Designing a nanobody against an HPr-rel-A system PqqD family peptide chaperone

Our target is an HPr-rel-A system PqqD family peptide chaperone from Actinomycetota.

Target sequence: MDERHPETPERSGEVWVRRETERVAVYVPATGQLHALNASALAIWELCDGMTTIDEMIRAVAELTDAGLEQAERDVVRTLDELAERGLVER

Starting nanobody, numbered sequentially along the chain: DVQLVESGGGLVNPGGSLRLSCAASGRTSSRRVMGWFRQAPGKEREFVVAITPYYLIFDAVSLEGRFTISRDNAKNTVYLQINSLRPEDTAVYYCASARSRLTAGLLRPAGYDYWGQGTLVTVSS

The two are predicted to dock like this:
Amino acid sequence: MDERHPETPERSGEVWVRRETERVAVYVPATGQLHALNASALAIWELCDGMTTIDEMIRAVAELTDAGLEQAERDVVRTLDELAERGLVER
Amino acid sequence: DVQLVESGGGLVNPGGSLRLSCAASGRTSSRRVMGWFRQAPGKEREFVVAITPYYLIFDAVSLEGRFTISRDNAKNTVYLQINSLRPEDTAVYYCASARSRLTAGLLRPAGYDYWGQGTLVTVSS
Repeated sequence: MDERHPETPERSGEVWVRRETERVAVYVPATGQLHALNASALAIWELCDGMTTIDEMIRAVAELTDAGLEQAERDVVRTLDELAERGLVER
Repeated sequence: DVQLVESGGGLVNPGGSLRLSCAASGRTSSRRVMGWFRQAPGKEREFVVAITPYYLIFDAVSLEGRFTISRDNAKNTVYLQINSLRPEDTAVYYCASARSRLTAGLLRPAGYDYWGQGTLVTVSS
């Protein structure tokens, strides 16, 4: 086992989720903030269950998108940083 | 246990539209991935589209966005809207359910543990 990213991010707080045509709106009642997530951000955010390591997310994304592991790693790490900046996940 | 019952199949003309429904039973059905598969005569069951509890949608690229899934968790029902129907869309359509874990298995029949009986869609030639 070669664990480069053993962290298990978890979605933050209570949210309300609504599907729009091409995006999902995530509303955070505590702050009144509304976030629109595209498909890749949504997939990564849904994986943030507190029990899935970032390494596991990378493998899942690579397989689901038929991307190489290096590309999936870049996409997952970047997206997690963005989600954390918005307060949607805890790392 | 989850029980799935599809409805809405029938005979349609090319270019037409059809809406399939899948009624799910069980208190936790809103927490499951729901998917649609189809099986044309002489072919293997193939993935069409799926929707997760957080409304993430996976669709088969080859179907060119003509297949749209939605879910109404209050009614425990999943829908499949099929637009611009073609003769090659003729198949038995199956609703399926899986635990809410995002894996590539959700693109394959083996990733689903509950299945409906299927509803036949026939597109005239």

Every structure and effect here comes from computation, and none from experiment.

Trial 1. We begin with I57G and L102F. The binder's I57, in CDR2, rests against target R19, while its L102, in CDR3, sits on target A43, E46 and L47. For this variant, we'd expect binding to be far weaker than the starting design's. No reliable pose emerges. Glycine may give up support, or phenylalanine may crowd the helix, but we can't separate the two.

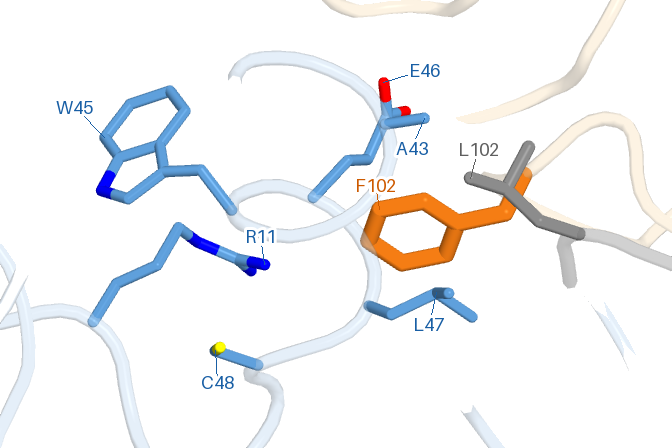
L102F laid onto the earlier pose near target A43, E46 and L47, with the old side chain gray, the new one orange and the target blue. In every panel, a dashed line is a polar contact in that particular model; the text goes by what most predictions agree on, which may be fewer bonds.

Trial 2. Next comes L102I alone, on that same helical patch. It would seem that this leaves predicted affinity much higher. Isoleucine keeps the leucine's partners, and binder Y54 gains a backbone hydrogen bond to target E46. Branching nearer the backbone probably fits this surface better and lets CDR2 settle. This becomes the working design.

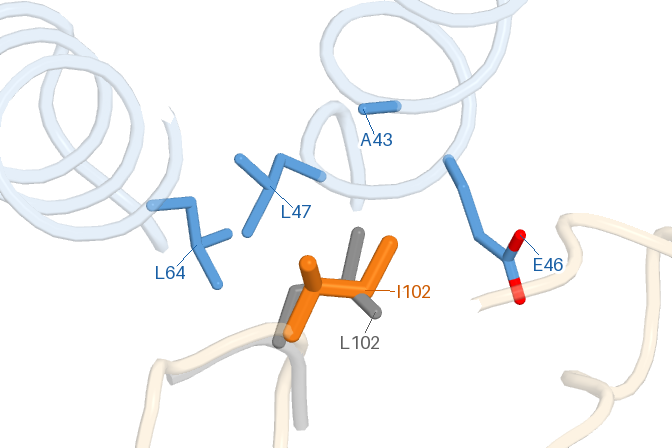
L102I beside target A43, E46, L47 and L64.

Trial 3. Now take T52N in CDR2, where the binder's threonine lies against target E46 and hydrogen-bonds to it. T52N on the target: probable impairment, and a large one. The model finds no dependable pose. Asparagine can also donate a hydrogen bond, so the threonine's particular shape and reach may be what matters. We keep threonine.

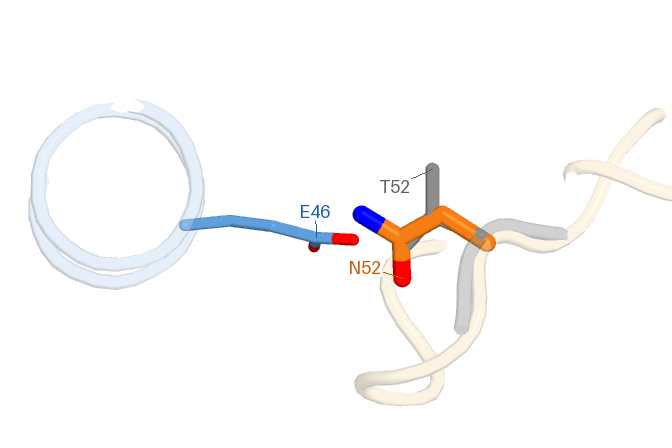
T52N laid onto the earlier pose beside target E46.

Trial 4. Y54R replaces a CDR2 tyrosine that lies across target R11, V17, W45 and E46. The short version: likely much worse binding. Arginine forms a salt bridge with E46 and keeps the backbone hydrogen bond, but it loses V17 and brings positive charge close to R11. Repulsion and lost ring packing plausibly outweigh the bridge, and tyrosine stays.

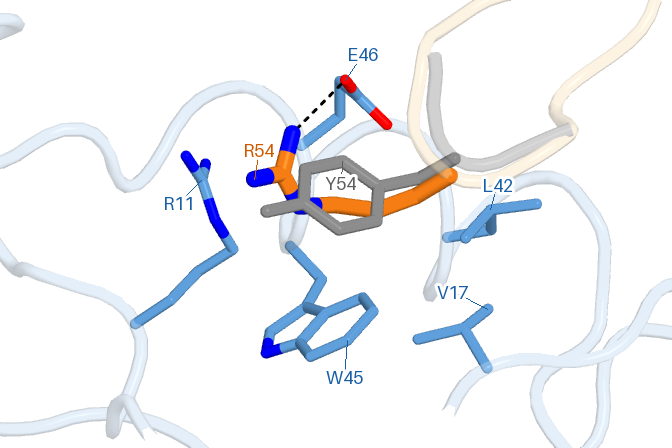
Y54R among target R11, V17, W45 and E46.

Trial 5. A104K lengthens a CDR3 alanine that touches target E63. For the A104K variant, we'd expect binding to be on par with the working design's. Lysine keeps that contact and reaches target D66 for a salt bridge. Perhaps the attraction only just repays the cost of shedding water and restraining a flexible side chain. Alanine stays.

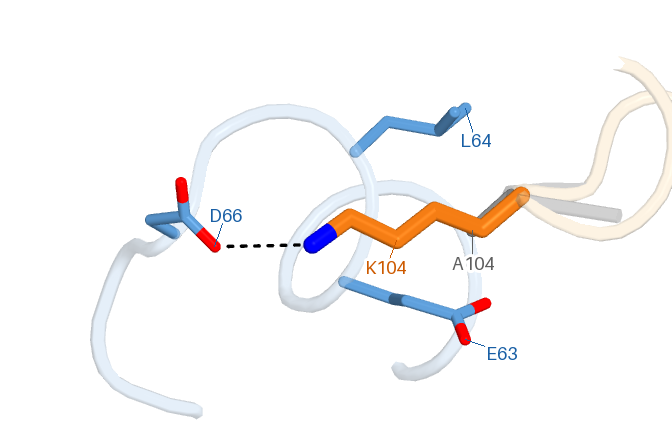
A104K near target E63, L64 and D66.

Trial 6. A104R puts arginine in place of the same alanine beside target E63. It would seem that this leaves predicted affinity lower. Yet arginine packs against E63, hydrogen-bonds to its backbone and pairs with target D66. Those contacts don't explain the loss, and the working design is unchanged.

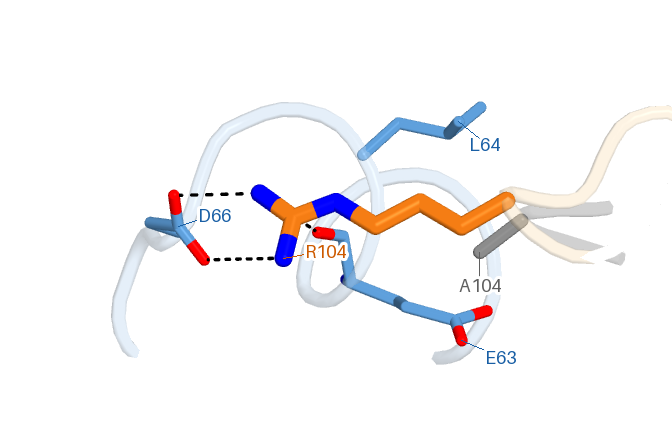
A104R near target E63, L64 and D66.

Trial 7. R101Y changes a CDR3 arginine that only grazes target L47, D49, M51, T52 and E56. R101Y on the target: probable impairment, by a wide margin. Tyrosine makes firmer contact with L47, but the positive charge near D49 and E56 is gone. That loose attraction may be worth more than it looks, and we keep arginine.

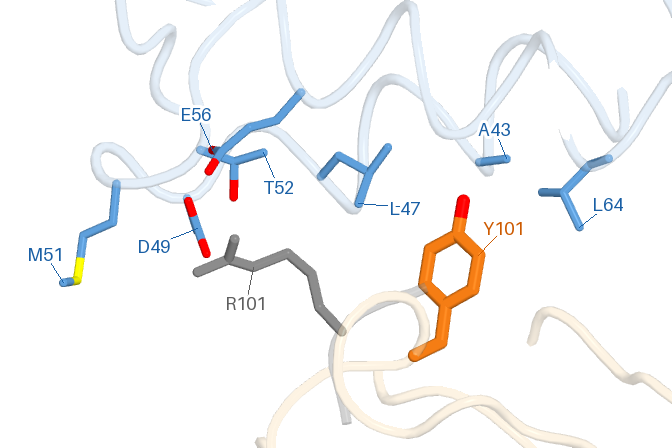
R101Y near target L47, D49, M51, T52 and E56.

Trial 8. Y55F removes the hydroxyl from a CDR2 tyrosine that covers target V17 and R19 and makes a backbone hydrogen bond to R19. The short version: likely no change in binding. Phenylalanine preserves all of this, which suggests the hydroxyl adds little. We don't carry it forward.

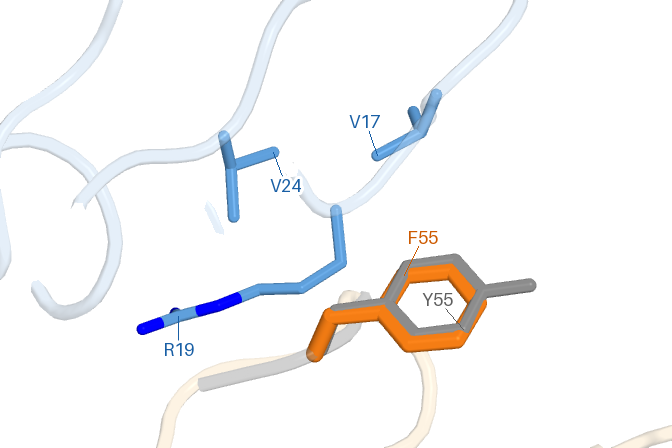
Y55F beside target V17, R19 and V24.

Trial 9. Here A104K comes with G105R. The binder's alanine touches target E63, and the glycine has no lasting contact. For this variant, we'd expect binding to be stronger than the working design's. Lysine lies along target E63 and L64 and bridges to D66, while the arginine finds no steady partner. Since A104K alone was neutral, G105R seems to help, on its own or with the lysine, perhaps through loop shape or attraction to an acidic surface. Both join the working design.

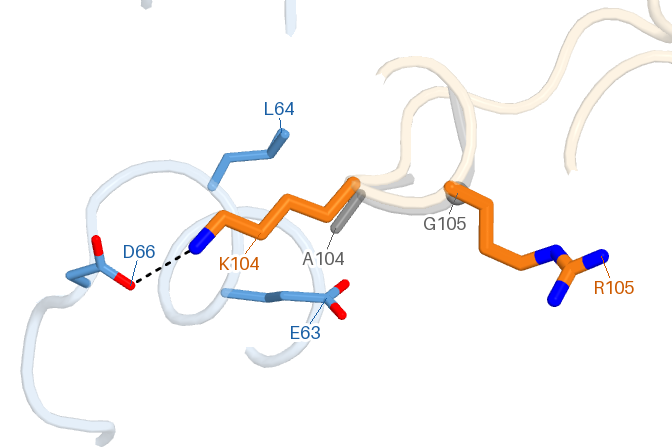
A104K and G105R near target E63, L64 and D66.

Trial 10. Y55L takes away the binder's ring over target V17 and R19. It would seem that this leaves predicted affinity about where it was. Leucine keeps both contacts and the backbone hydrogen bond, and also touches target R18. Apparently this strand doesn't need an aromatic partner. The working design stays as it is.

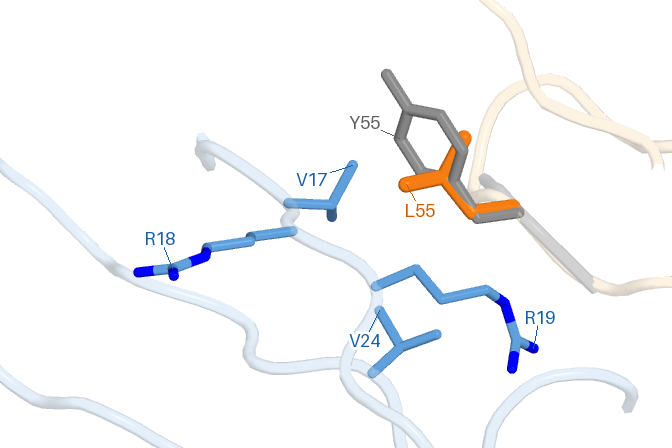
Y55L along target V17, R18 and R19.

Trial 11. We now pair T52N with K104N. The binder's threonine hydrogen-bonds to target E46, and its lysine contacts E63, L64 and D66. This pair on the target: probable severe impairment. No trustworthy pose appears. T52N did that alone earlier, so we learn little about K104N, and we adopt neither.

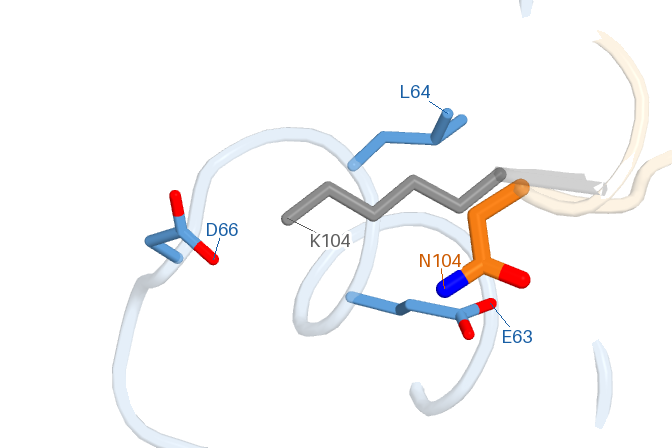
K104N laid onto the earlier pose near target E63, L64 and D66.

Trial 12. Y55R comes with I102L, changing the tyrosine on target V17 and R19 and the isoleucine on target A43, E46 and L47. The short version: likely far worse binding. In the binder, R55 loses target V17, L102 loses E46, and K104 no longer packs against E63. Undoing the earlier isoleucine gain probably costs something, and arginine beside target R19 may add to it. Both are dropped.

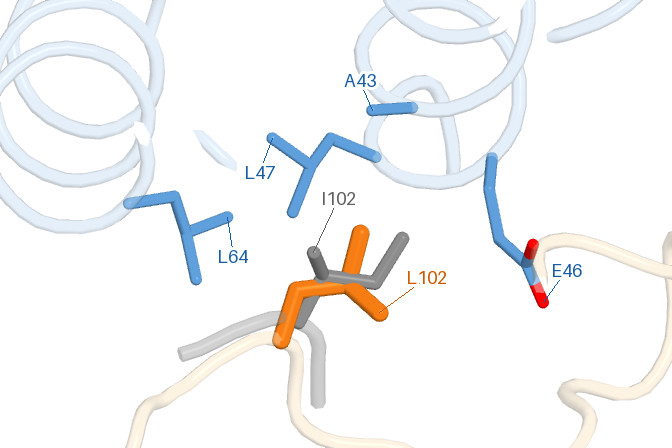
I102L beside target A43, E46, L47 and L64.

Trial 13. F58Y in CDR2 comes with T103S in CDR3. At this stage the phenylalanine just brushes target L64, and the threonine brushes E63 and L64. For this variant, we'd expect binding to be much weaker than the working design's. The new residues touch just as lightly, but binder I102 shifts from target A43 toward L64. That displacement may be the cost, though we can't assign it to either substitution. We keep neither.

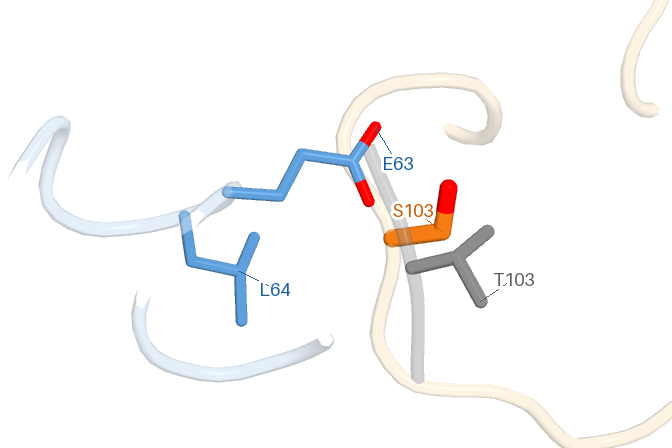
T103S near target E63 and L64.

Trial 14. Y55L and T103S now come with A98S in CDR3. The tyrosine covers target V17 and R19, the threonine skims E63 and L64, and the alanine has no steady contact. It would seem that the three together leave predicted affinity higher. Leucine again adds target R18, S103 skims only L64, and S98 has no regular partner. Meanwhile, binder R101 gains a hydrogen bond to the target's T52. Y55L alone was neutral, so the serines may help by repositioning CDR3. All three enter the working design.

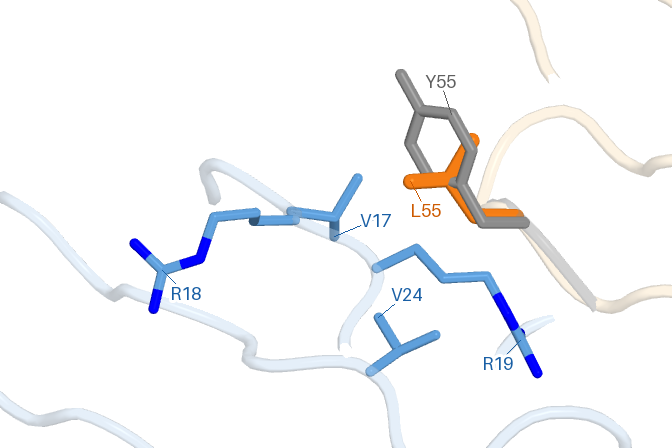
Y55L beside target V17, R18, R19 and V24.

Trial 15. Next are F58L and S100R. The binder's phenylalanine now rests on target L64, and the CDR3 serine has no steady contact. This pair on the target: probable improvement. Neither new residue holds a lasting contact, and binder T52 loses its packing against target E46, so the contacts don't account for the gain. Added positive charge facing an acidic target is one possibility. We carry both forward.

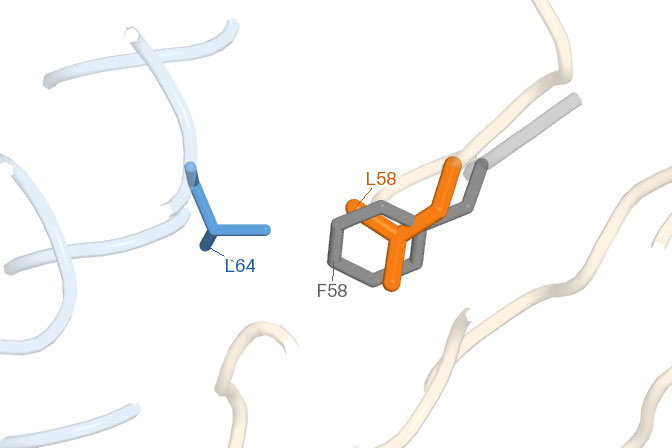
F58L near target L64.

Trial 16. L56V in CDR2 comes with L107F in CDR3. The binder's L56 nestles against target A39, L42 and A43, while L107 only grazes L64. The short version: likely worse binding. Valine trades A39 for E46, phenylalanine presses on L64, and binder K104 loses its salt bridge to target D66. The shorter valine may fit the helix less well, or the ring may nudge CDR3. Neither is kept.

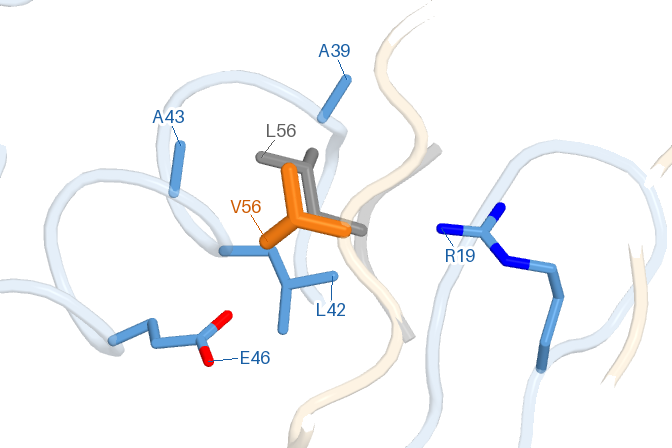
L56V among target A39, L42, A43 and E46.

The best design overall is the one from trial 15, predicted to bind far better than the start, in a pose modelled with confidence. It carries Y55L, F58L, A98S, S100R, L102I, T103S, A104K and G105R.

Final sequence: DVQLVESGGGLVNPGGSLRLSCAASGRTSSRRVMGWFRQAPGKEREFVVAITPYLLILDAVSLEGRFTISRDNAKNTVYLQINSLRPEDTAVYYCASSRRRISKRLLRPAGYDYWGQGTLVTVSS

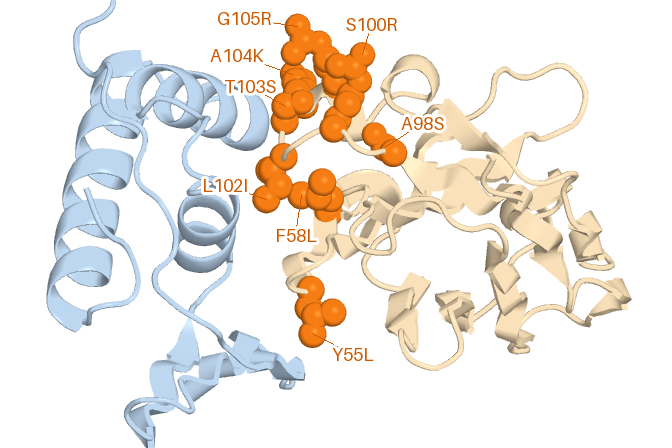
The final complex, with the target pale blue, the binder pale orange and side chains that differ from the start as orange spheres.

So what does this target want? In CDR2, the predictions favor threonine at 52 to hydrogen-bond with target E46, and tyrosine at 54 across target R11, V17 and W45. Binder position 55 accepts leucine, phenylalanine or tyrosine, each with a backbone hydrogen bond to target R19. L56 on the target's helix and I57 on its R19 look worth keeping, though neither was changed alone.

In CDR3, they favor isoleucine at 102 on target A43, E46 and L47, and arginine at 101, which ends up hydrogen-bonded to target T52 and paired with E56. Lysine at 104 reaches target D66, but its predicted benefit appears only alongside the binder's R105.

The predictions argue against asparagine at binder position 52, arginine at 54 or 104, and tyrosine at 101. They also caution us against judging a substitution by a new salt bridge alone, since on this target such a bridge can accompany unchanged or weaker predicted binding.